Designing an antibody Fv against a YokE-like PH domain protein

The target was a YokE-like PH domain-containing protein from the Terrabacteria group.

Target sequence: MNDKVLIQIGCMYKAHLPTLIYIPGQLVLNGHTLVFKSYYTNHNPLNLDIDVKKIIRYQIRKGLLGHKLLIYYNQTWYKFSHFKANELQALVHYIDEIQAN

Starting Fv, with heavy (HC) and light (LC) chains each numbered sequentially: VH: QVQLVQSGAEVKKPGASVKVSCKAFGYTSTRYRIHWVRQAPGQGLEWVGWINMDKANTRYAQKFQGRVTMTRDTSISTAYMELSRLRSDDTAVYYCARSLSPGFGGLNSWGQGTMVTVSS VL: DIQMTQSPSSVSASVGDRVTIACQASQYSLDRLNWYQQRPGKAPQLLIYKASKLGSGVPSRFSGSGSGTDFTLTINSLQPEDFATYYCQQSIMGIATFGGGTKLEIK

Folding the sequences together gives this model.
Amino acid sequence: MNDKVLIQIGCMYKAHLPTLIYIPGQLVLNGHTLVFKSYYTNHNPLNLDIDVKKIIRYQIRKGLLGHKLLIYYNQTWYKFSHFKANELQALVHYIDEIQAN
Amino acid sequence: QVQLVQSGAEVKKPGASVKVSCKAFGYTSTRYRIHWVRQAPGQGLEWVGWINMDKANTRYAQKFQGRVTMTRDTSISTAYMELSRLRSDDTAVYYCARSLSPGFGGLNSWGQGTMVTVSS
Amino acid sequence: DIQMTQSPSSVSASVGDRVTIACQASQYSLDRLNWYQQRPGKAPQLLIYKASKLGSGVPSRFSGSGSGTDFTLTINSLQPEDFATYYCQQSIMGIATFGGGTKLEIK
């Protein structure tokens, strides 16, 4: 089976910092790995790899500028926002499928 | 034209176990899940859990953790649900149901139900 | 824990009427809601999946709408065979939760 990018969708990532900082970028699903790639291309420590099989739970919330996705993974809540509803629907359907396998 | 055919009614005493079977006809793939859903007399539907027919992994409702075991035999396209340490409030019709996709929960084919009665 | 609240618990209607049944989820679910029909003495049958998509063989008089937490099943031009109990069901990470049901009775 070829490893392929299954989903690539734009969003904001809320970094765990003392101020409200949202980092623009994309969530990219490749195989079972969900990767946040910031639009900042240099050695950016904010990039994040999540093994979808190890996601404990997620929550979806409606926000003013789009939908939010909260993922509990590795004892930490990772927060993403500004999703289009149809793109988030597709992403969470893939998460559910990977988790059910 | 998928059909799910379940084993016959069971009468059990408290403390016993029951094993219900669900045989699938008209589907040649194992890439599906069999869910178990029960309904006490006069009550609504209650999800018990599922088994992935391909991978044999399971998910159980928290209420049934430790008392339910779901298994399958792919050579005869059959899923099983075993419920142990039965008590009178386990009296219900137990349905098996199949989803079209392992990734979301539309239950598009249902068995006829198996009545399990638990009485002293 | 996820909870599904259906309303009304029962409704009386006549053949030909338009009926709506509501379902409210305790968690936001986008389009992750299904509807089932259960006729007396029969197993449930899938009517609607992904909030609005018709199940196989389901008549077009059935429709579903809503997203998030508030969902509606509508039956247009009620037929005698539609007198049954209707259940909503949310699915999150493969865990299913049913609503309490809505019994549709003939007037």

All structures and binding outcomes here were predicted by computer, not measured.

1. HC Asn52Leu + LC Met93Trp ranked lower than the starting design, which remained the parent. HC Asn52 had hydrogen-bonded to the backbone of target Ala100. LC Met93, in CDR-L3, had rested against target Ile56, Arg57, Tyr58 and Gln99 while its backbone bonded to target Asp96. Leucine's side chain cannot hydrogen-bond, and tryptophan may have been too bulky, but the variant could not be placed reliably on the target, so both explanations were guesses.

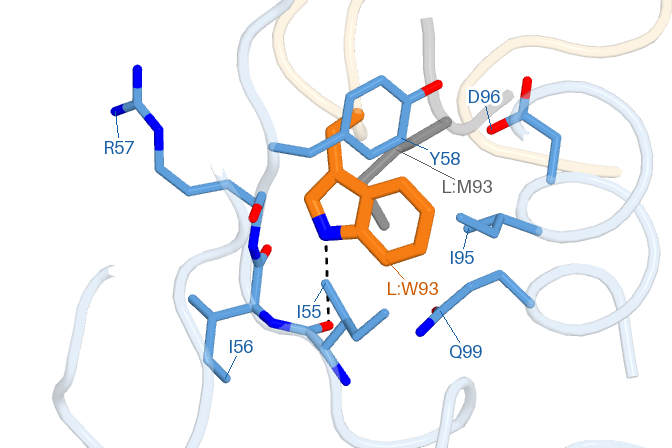
LC Met93Trp, with the old side chain gray, the new one orange, and target residues including Ile56, Arg57, Tyr58 and Asp96 blue. Throughout, dashed lines are the polar contacts of just the one model drawn; a bond that most other predictions lack is treated as absent in the text.

2. LC Ile92Val + LC Met93Leu also ranked lower. Valine shortened a side chain that had leaned on target Tyr58, and leucine replaced the flexible methionine with a branched shape. No dependable binding pose emerged, which suggested that even conservative edits could upset the fit of CDR-L3 against this target strand.

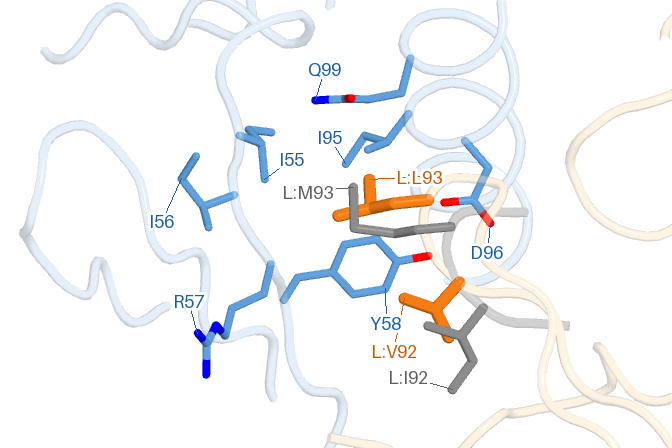
LC Ile92Val + LC Met93Leu beside target Ile56, Arg57, Tyr58 and Asp96.

3. HC Arg33Trp ranked higher and became the parent. In CDR-H1, arginine had simply rested against target Ala100. Tryptophan kept that contact, reached target Asn101 and hydrogen-bonded to the Ala100 backbone. The indole probably suited the end of this target helix because it offered both a broad packing face and an NH for an exposed carbonyl.

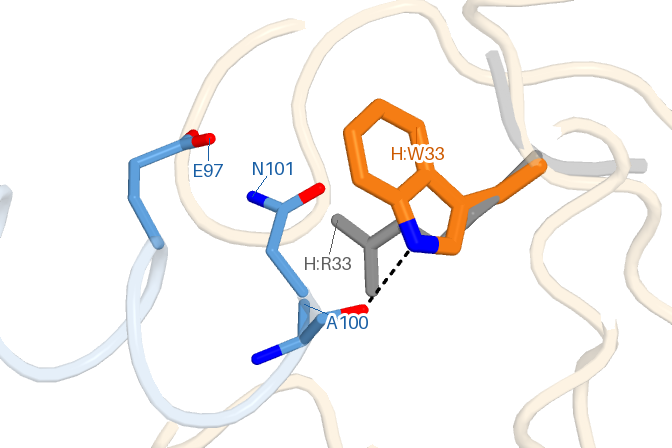
HC Arg33Trp with target Glu97, Ala100 and Asn101.

4. With LC Tyr28Trp + LC Asp31Tyr, the design ranked lower. LC Tyr28, in CDR-L1, had lain against target Ile60, Lys62 and His67 and hydrogen-bonded to the histidine. Tryptophan lay along target Ile60, Arg61 and Lys62 but lost His67. LC residue 31 only grazed target Gln89 before and after, leaving the lost histidine contact as the likelier, though unproven, cause.

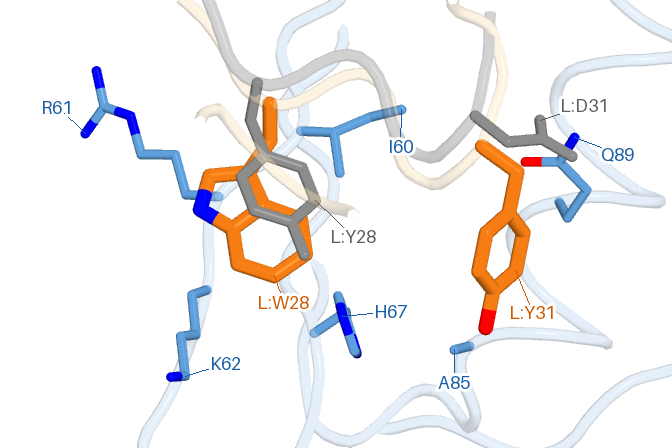
LC Tyr28Trp + LC Asp31Tyr near target Ile60, Lys62, His67 and Gln89.

5. LC Ser91Asp + LC Ile92Leu ranked higher, and both edits were carried forward. LC Leu92 touched target Ile60 as well as Tyr58, while LC Asp91 brushed target Asp96, where serine had made no lasting contact. The LC Met93 backbone also gained a hydrogen bond to target Tyr58. In exchange, LC Met93 left target Ile56, and hydrogen bonds from HC Ser101 to target Glu97 and from LC Arg32 to target Tyr58 disappeared. A closer fit along the strand may have outweighed those losses, though neither edit was tested alone.

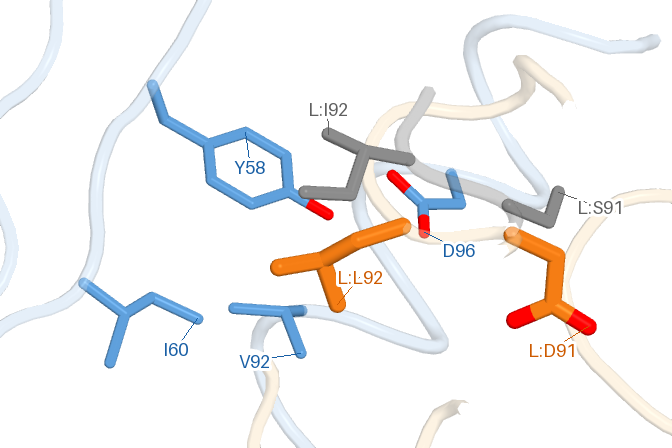
LC Ser91Asp + LC Ile92Leu with target Tyr58, Ile60, Val92 and Asp96.

6. LC Leu30Ser ranked far lower than the parent. Leucine had bridged target Ile60, on the strand, and Gln89, on the helix. Serine hydrogen-bonded to Gln89, as did the neighbouring LC Asp31, but it no longer reached Ile60. The new polar contacts apparently could not make up for the lost nonpolar packing.

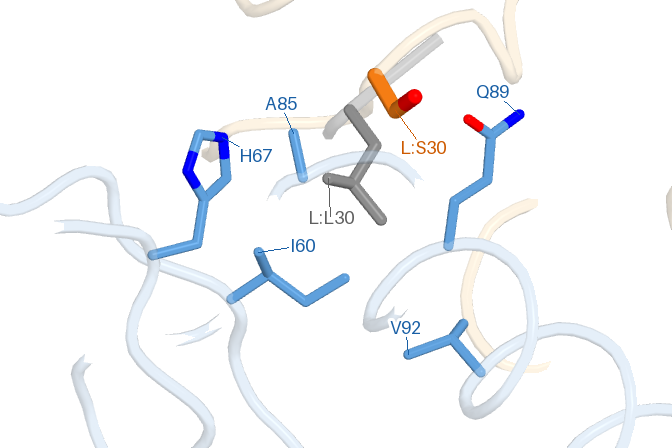
LC Leu30Ser among target Ile60, Ala85, Gln89 and Val92.

7. The LC Gly94Pro variant ranked lower. Glycine had only skimmed target Asp96, whereas proline pressed against Asp96 and Gln99, and LC Leu30 gained contact with target Val92. These added contacts did not explain the drop. Proline's restricted backbone may have strained CDR-L3.

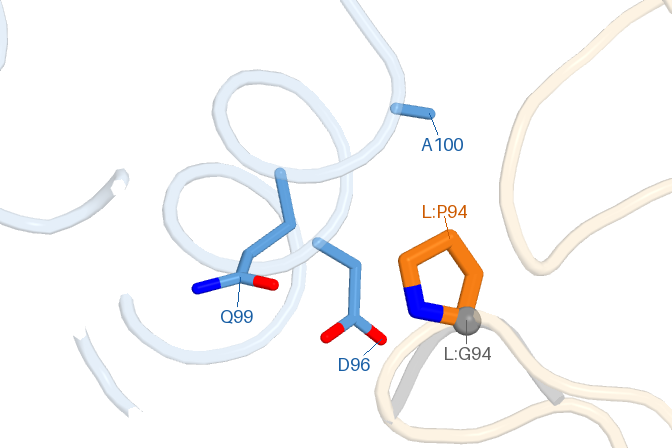
LC Gly94Pro next to target Asp96, Gln99 and Ala100.

8. Combining HC Trp33Asn + LC Tyr28Asp gave a lower rank. HC Asn33 hardly reached target Ala100, giving up tryptophan's packing and hydrogen bond. LC Asp28 still touched target Ile60 and bonded to His67, but no longer lay against Lys62 or His67. Although LC Asp31 settled against target Gln89, the loss of aromatic surface at one or both edited sites probably mattered more.

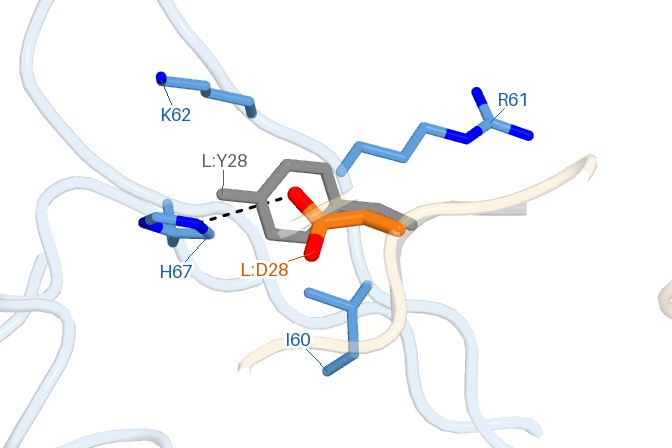
LC Tyr28Asp with target Ile60, Arg61, Lys62 and His67.

9. HC Phe104Leu + LC Leu30Gly ranked far lower. In the parent, HC Phe104 in CDR-H3 had met target His93, and LC Leu30 had met target Ile60 and Gln89. The variant's pose was too uncertain to interpret. Removing the LC side chain was a plausible cause given variant 6, but the HC edit could have contributed.

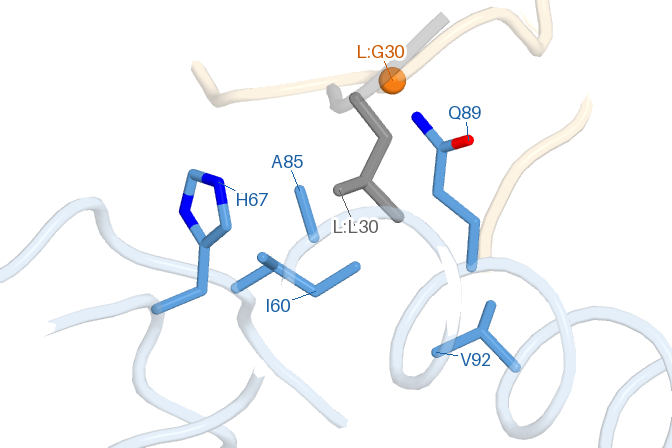
LC Leu30Gly near target Ile60, Ala85, Gln89 and Val92.

10. HC Phe104Met + LC Leu30Lys likewise ranked far lower, again without a trustworthy pose. Lysine had the length that glycine lacked, but it would have brought a charge to the spot beside target Ile60. This hinted that length alone was not enough there, with the caveat that the HC ring against target His93 had also been replaced.

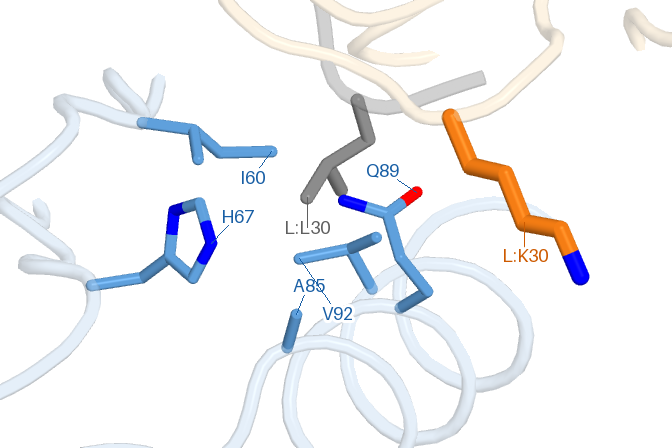
LC Leu30Lys with target Ile60, His67, Gln89 and Val92.

11. LC Leu30Phe + LC Gly94Asn ranked higher and took over as the parent. Phenylalanine kept target Ile60 and Gln89 and extended to Leu88. Asparagine sat against target Asp96 and hydrogen-bonded to its backbone. Nearby, LC Gln27 and the LC Tyr28 backbone formed hydrogen bonds with the backbone of target Ile60. HC Ser101 recovered its bond to target Glu97, while HC Phe104 left target His93. Fuller packing between strand and helix and the new backbone bonds could both have helped, so neither edit could take sole credit.

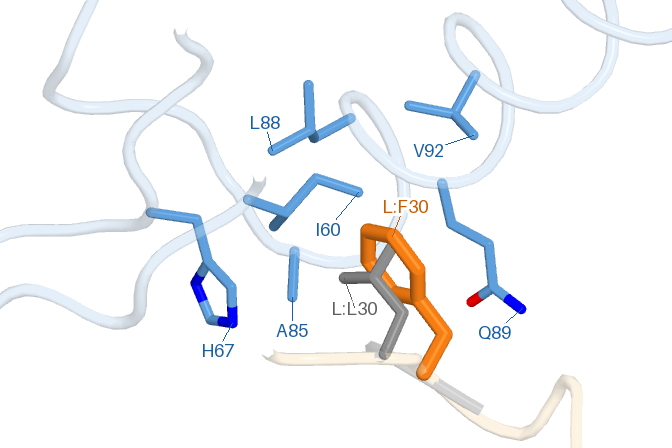
LC Leu30Phe among target Ile60, Leu88, Gln89 and Val92.

12. On its own, LC Met93Ile ranked lower. The backbone hydrogen bonds to target Tyr58 and Asp96 survived, as did the packing against Tyr58, but contact with target Arg57 was lost. A new contact between LC Phe30 and target Val92 did not compensate. In line with variants 1 and 2, methionine's long, unbranched chain seemed to fit this strand better than branched or bulky replacements.

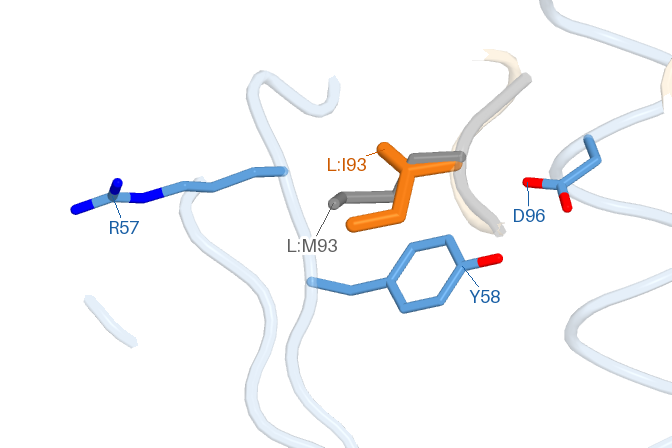
LC Met93Ile beside target Arg57, Tyr58 and Asp96.

13. For LC Phe30Tyr + LC Arg32Asp, the rank was far lower, and no reliable pose was found. LC Arg32 had formed a salt bridge with target Asp96, so aspartate probably turned attraction into repulsion. Tyrosine also added a hydroxyl to a ring that had sat against nonpolar target Ile60 and Leu88. Either change could have hurt.

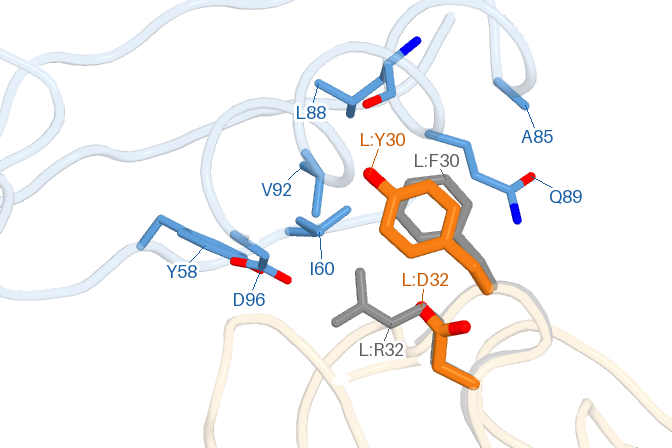
LC Phe30Tyr + LC Arg32Asp, overlaid on the parent's pose, with target Ile60, Leu88, Gln89 and Asp96.

14. HC Asn52Ile + LC Arg32Phe ranked far lower too. HC Ile52 touched target Ala100 without asparagine's hydrogen bond, and LC Phe32 lay against target Gln89 in place of the salt bridge to Asp96. HC Trp33 lost its bond to target Ala100, HC Pro102 its packing there, and HC Ser101 its bond to target Glu97, although HC Asn57 gained one to the backbone of target Asn101. Trading polar partners for hydrophobic ones appeared to loosen the modelled grip on the helix.

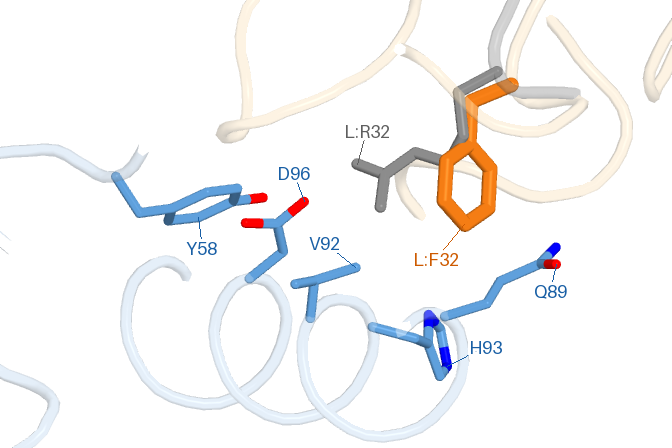
LC Arg32Phe with target Tyr58, Gln89, His93 and Asp96.

15. The HC Asn57Glu + LC Phe30Thr variant ranked far lower. HC Asn57, in CDR-H2, had hydrogen-bonded to the backbone of target Ala100, while glutamate, whose charged side chain lacks a donor, only grazed Ala100 and Asn101. LC Thr30 kept target Gln89 but lost Ile60 and Leu88. The bonds from LC Gln27 and Tyr28 to the target Ile60 backbone also vanished, as did HC Trp50's contact with target Ala100. Both chains therefore seemed to share in the loss.

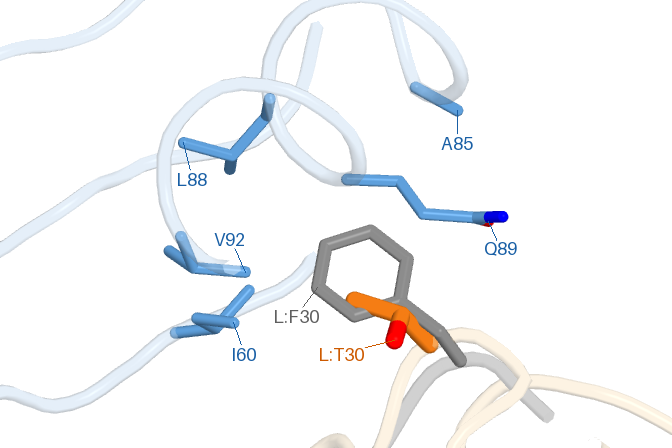
LC Phe30Thr near target Ile60, Leu88 and Gln89.

The best design overall was variant 11, which ranked far higher than the start and had a confidently predicted interface. It carried HC Arg33Trp and LC Leu30Phe + Ser91Asp + Ile92Leu + Gly94Asn.

Final sequence: VH: QVQLVQSGAEVKKPGASVKVSCKAFGYTSTRYWIHWVRQAPGQGLEWVGWINMDKANTRYAQKFQGRVTMTRDTSISTAYMELSRLRSDDTAVYYCARSLSPGFGGLNSWGQGTMVTVSS VL: DIQMTQSPSSVSASVGDRVTIACQASQYSFDRLNWYQQRPGKAPQLLIYKASKLGSGVPSRFSGSGSGTDFTLTINSLQPEDFATYYCQQDLMNIATFGGGTKLEIK

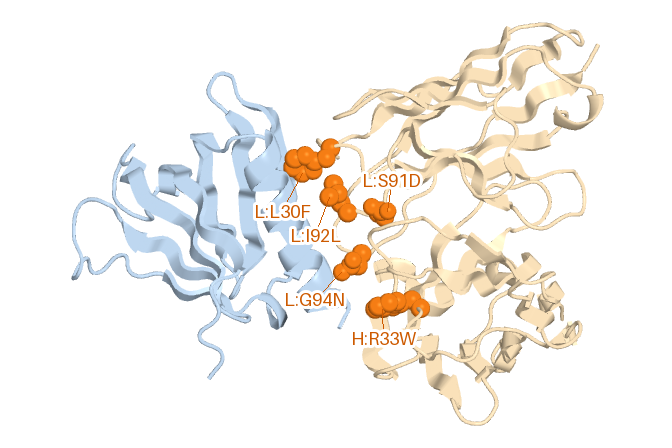
The final complex, with the target pale blue, the binder pale orange and the side chains that differ from the start as orange spheres.

Between the target's strand and helix, the predictions favored a large nonpolar side chain at LC 30, leucine or phenylalanine, that reached target Ile60. Along the strand, they favored LC Tyr28 for aromatic packing and a hydrogen bond to target His67, LC Leu92 (tested only with LC Asp91) against target Tyr58 and Ile60, and flexible LC Met93 across target Arg57 and Tyr58.

Toward the helix end, the favored contacts were more polar: positive LC Arg32 and hydrogen-bonding LC Asn94 at target Asp96, and donors at HC Trp33, Asn52 and Asn57 for the target Ala100 backbone, with tryptophan also supplying packing.

Single edits argued against serine at LC 30, isoleucine at LC 93 and proline at LC 94. Paired edits argued, less directly, against other small, polar or charged residues at LC 30, replacing LC Tyr28, breaking the LC Arg32 salt bridge, and removing the HC donors around target Ala100.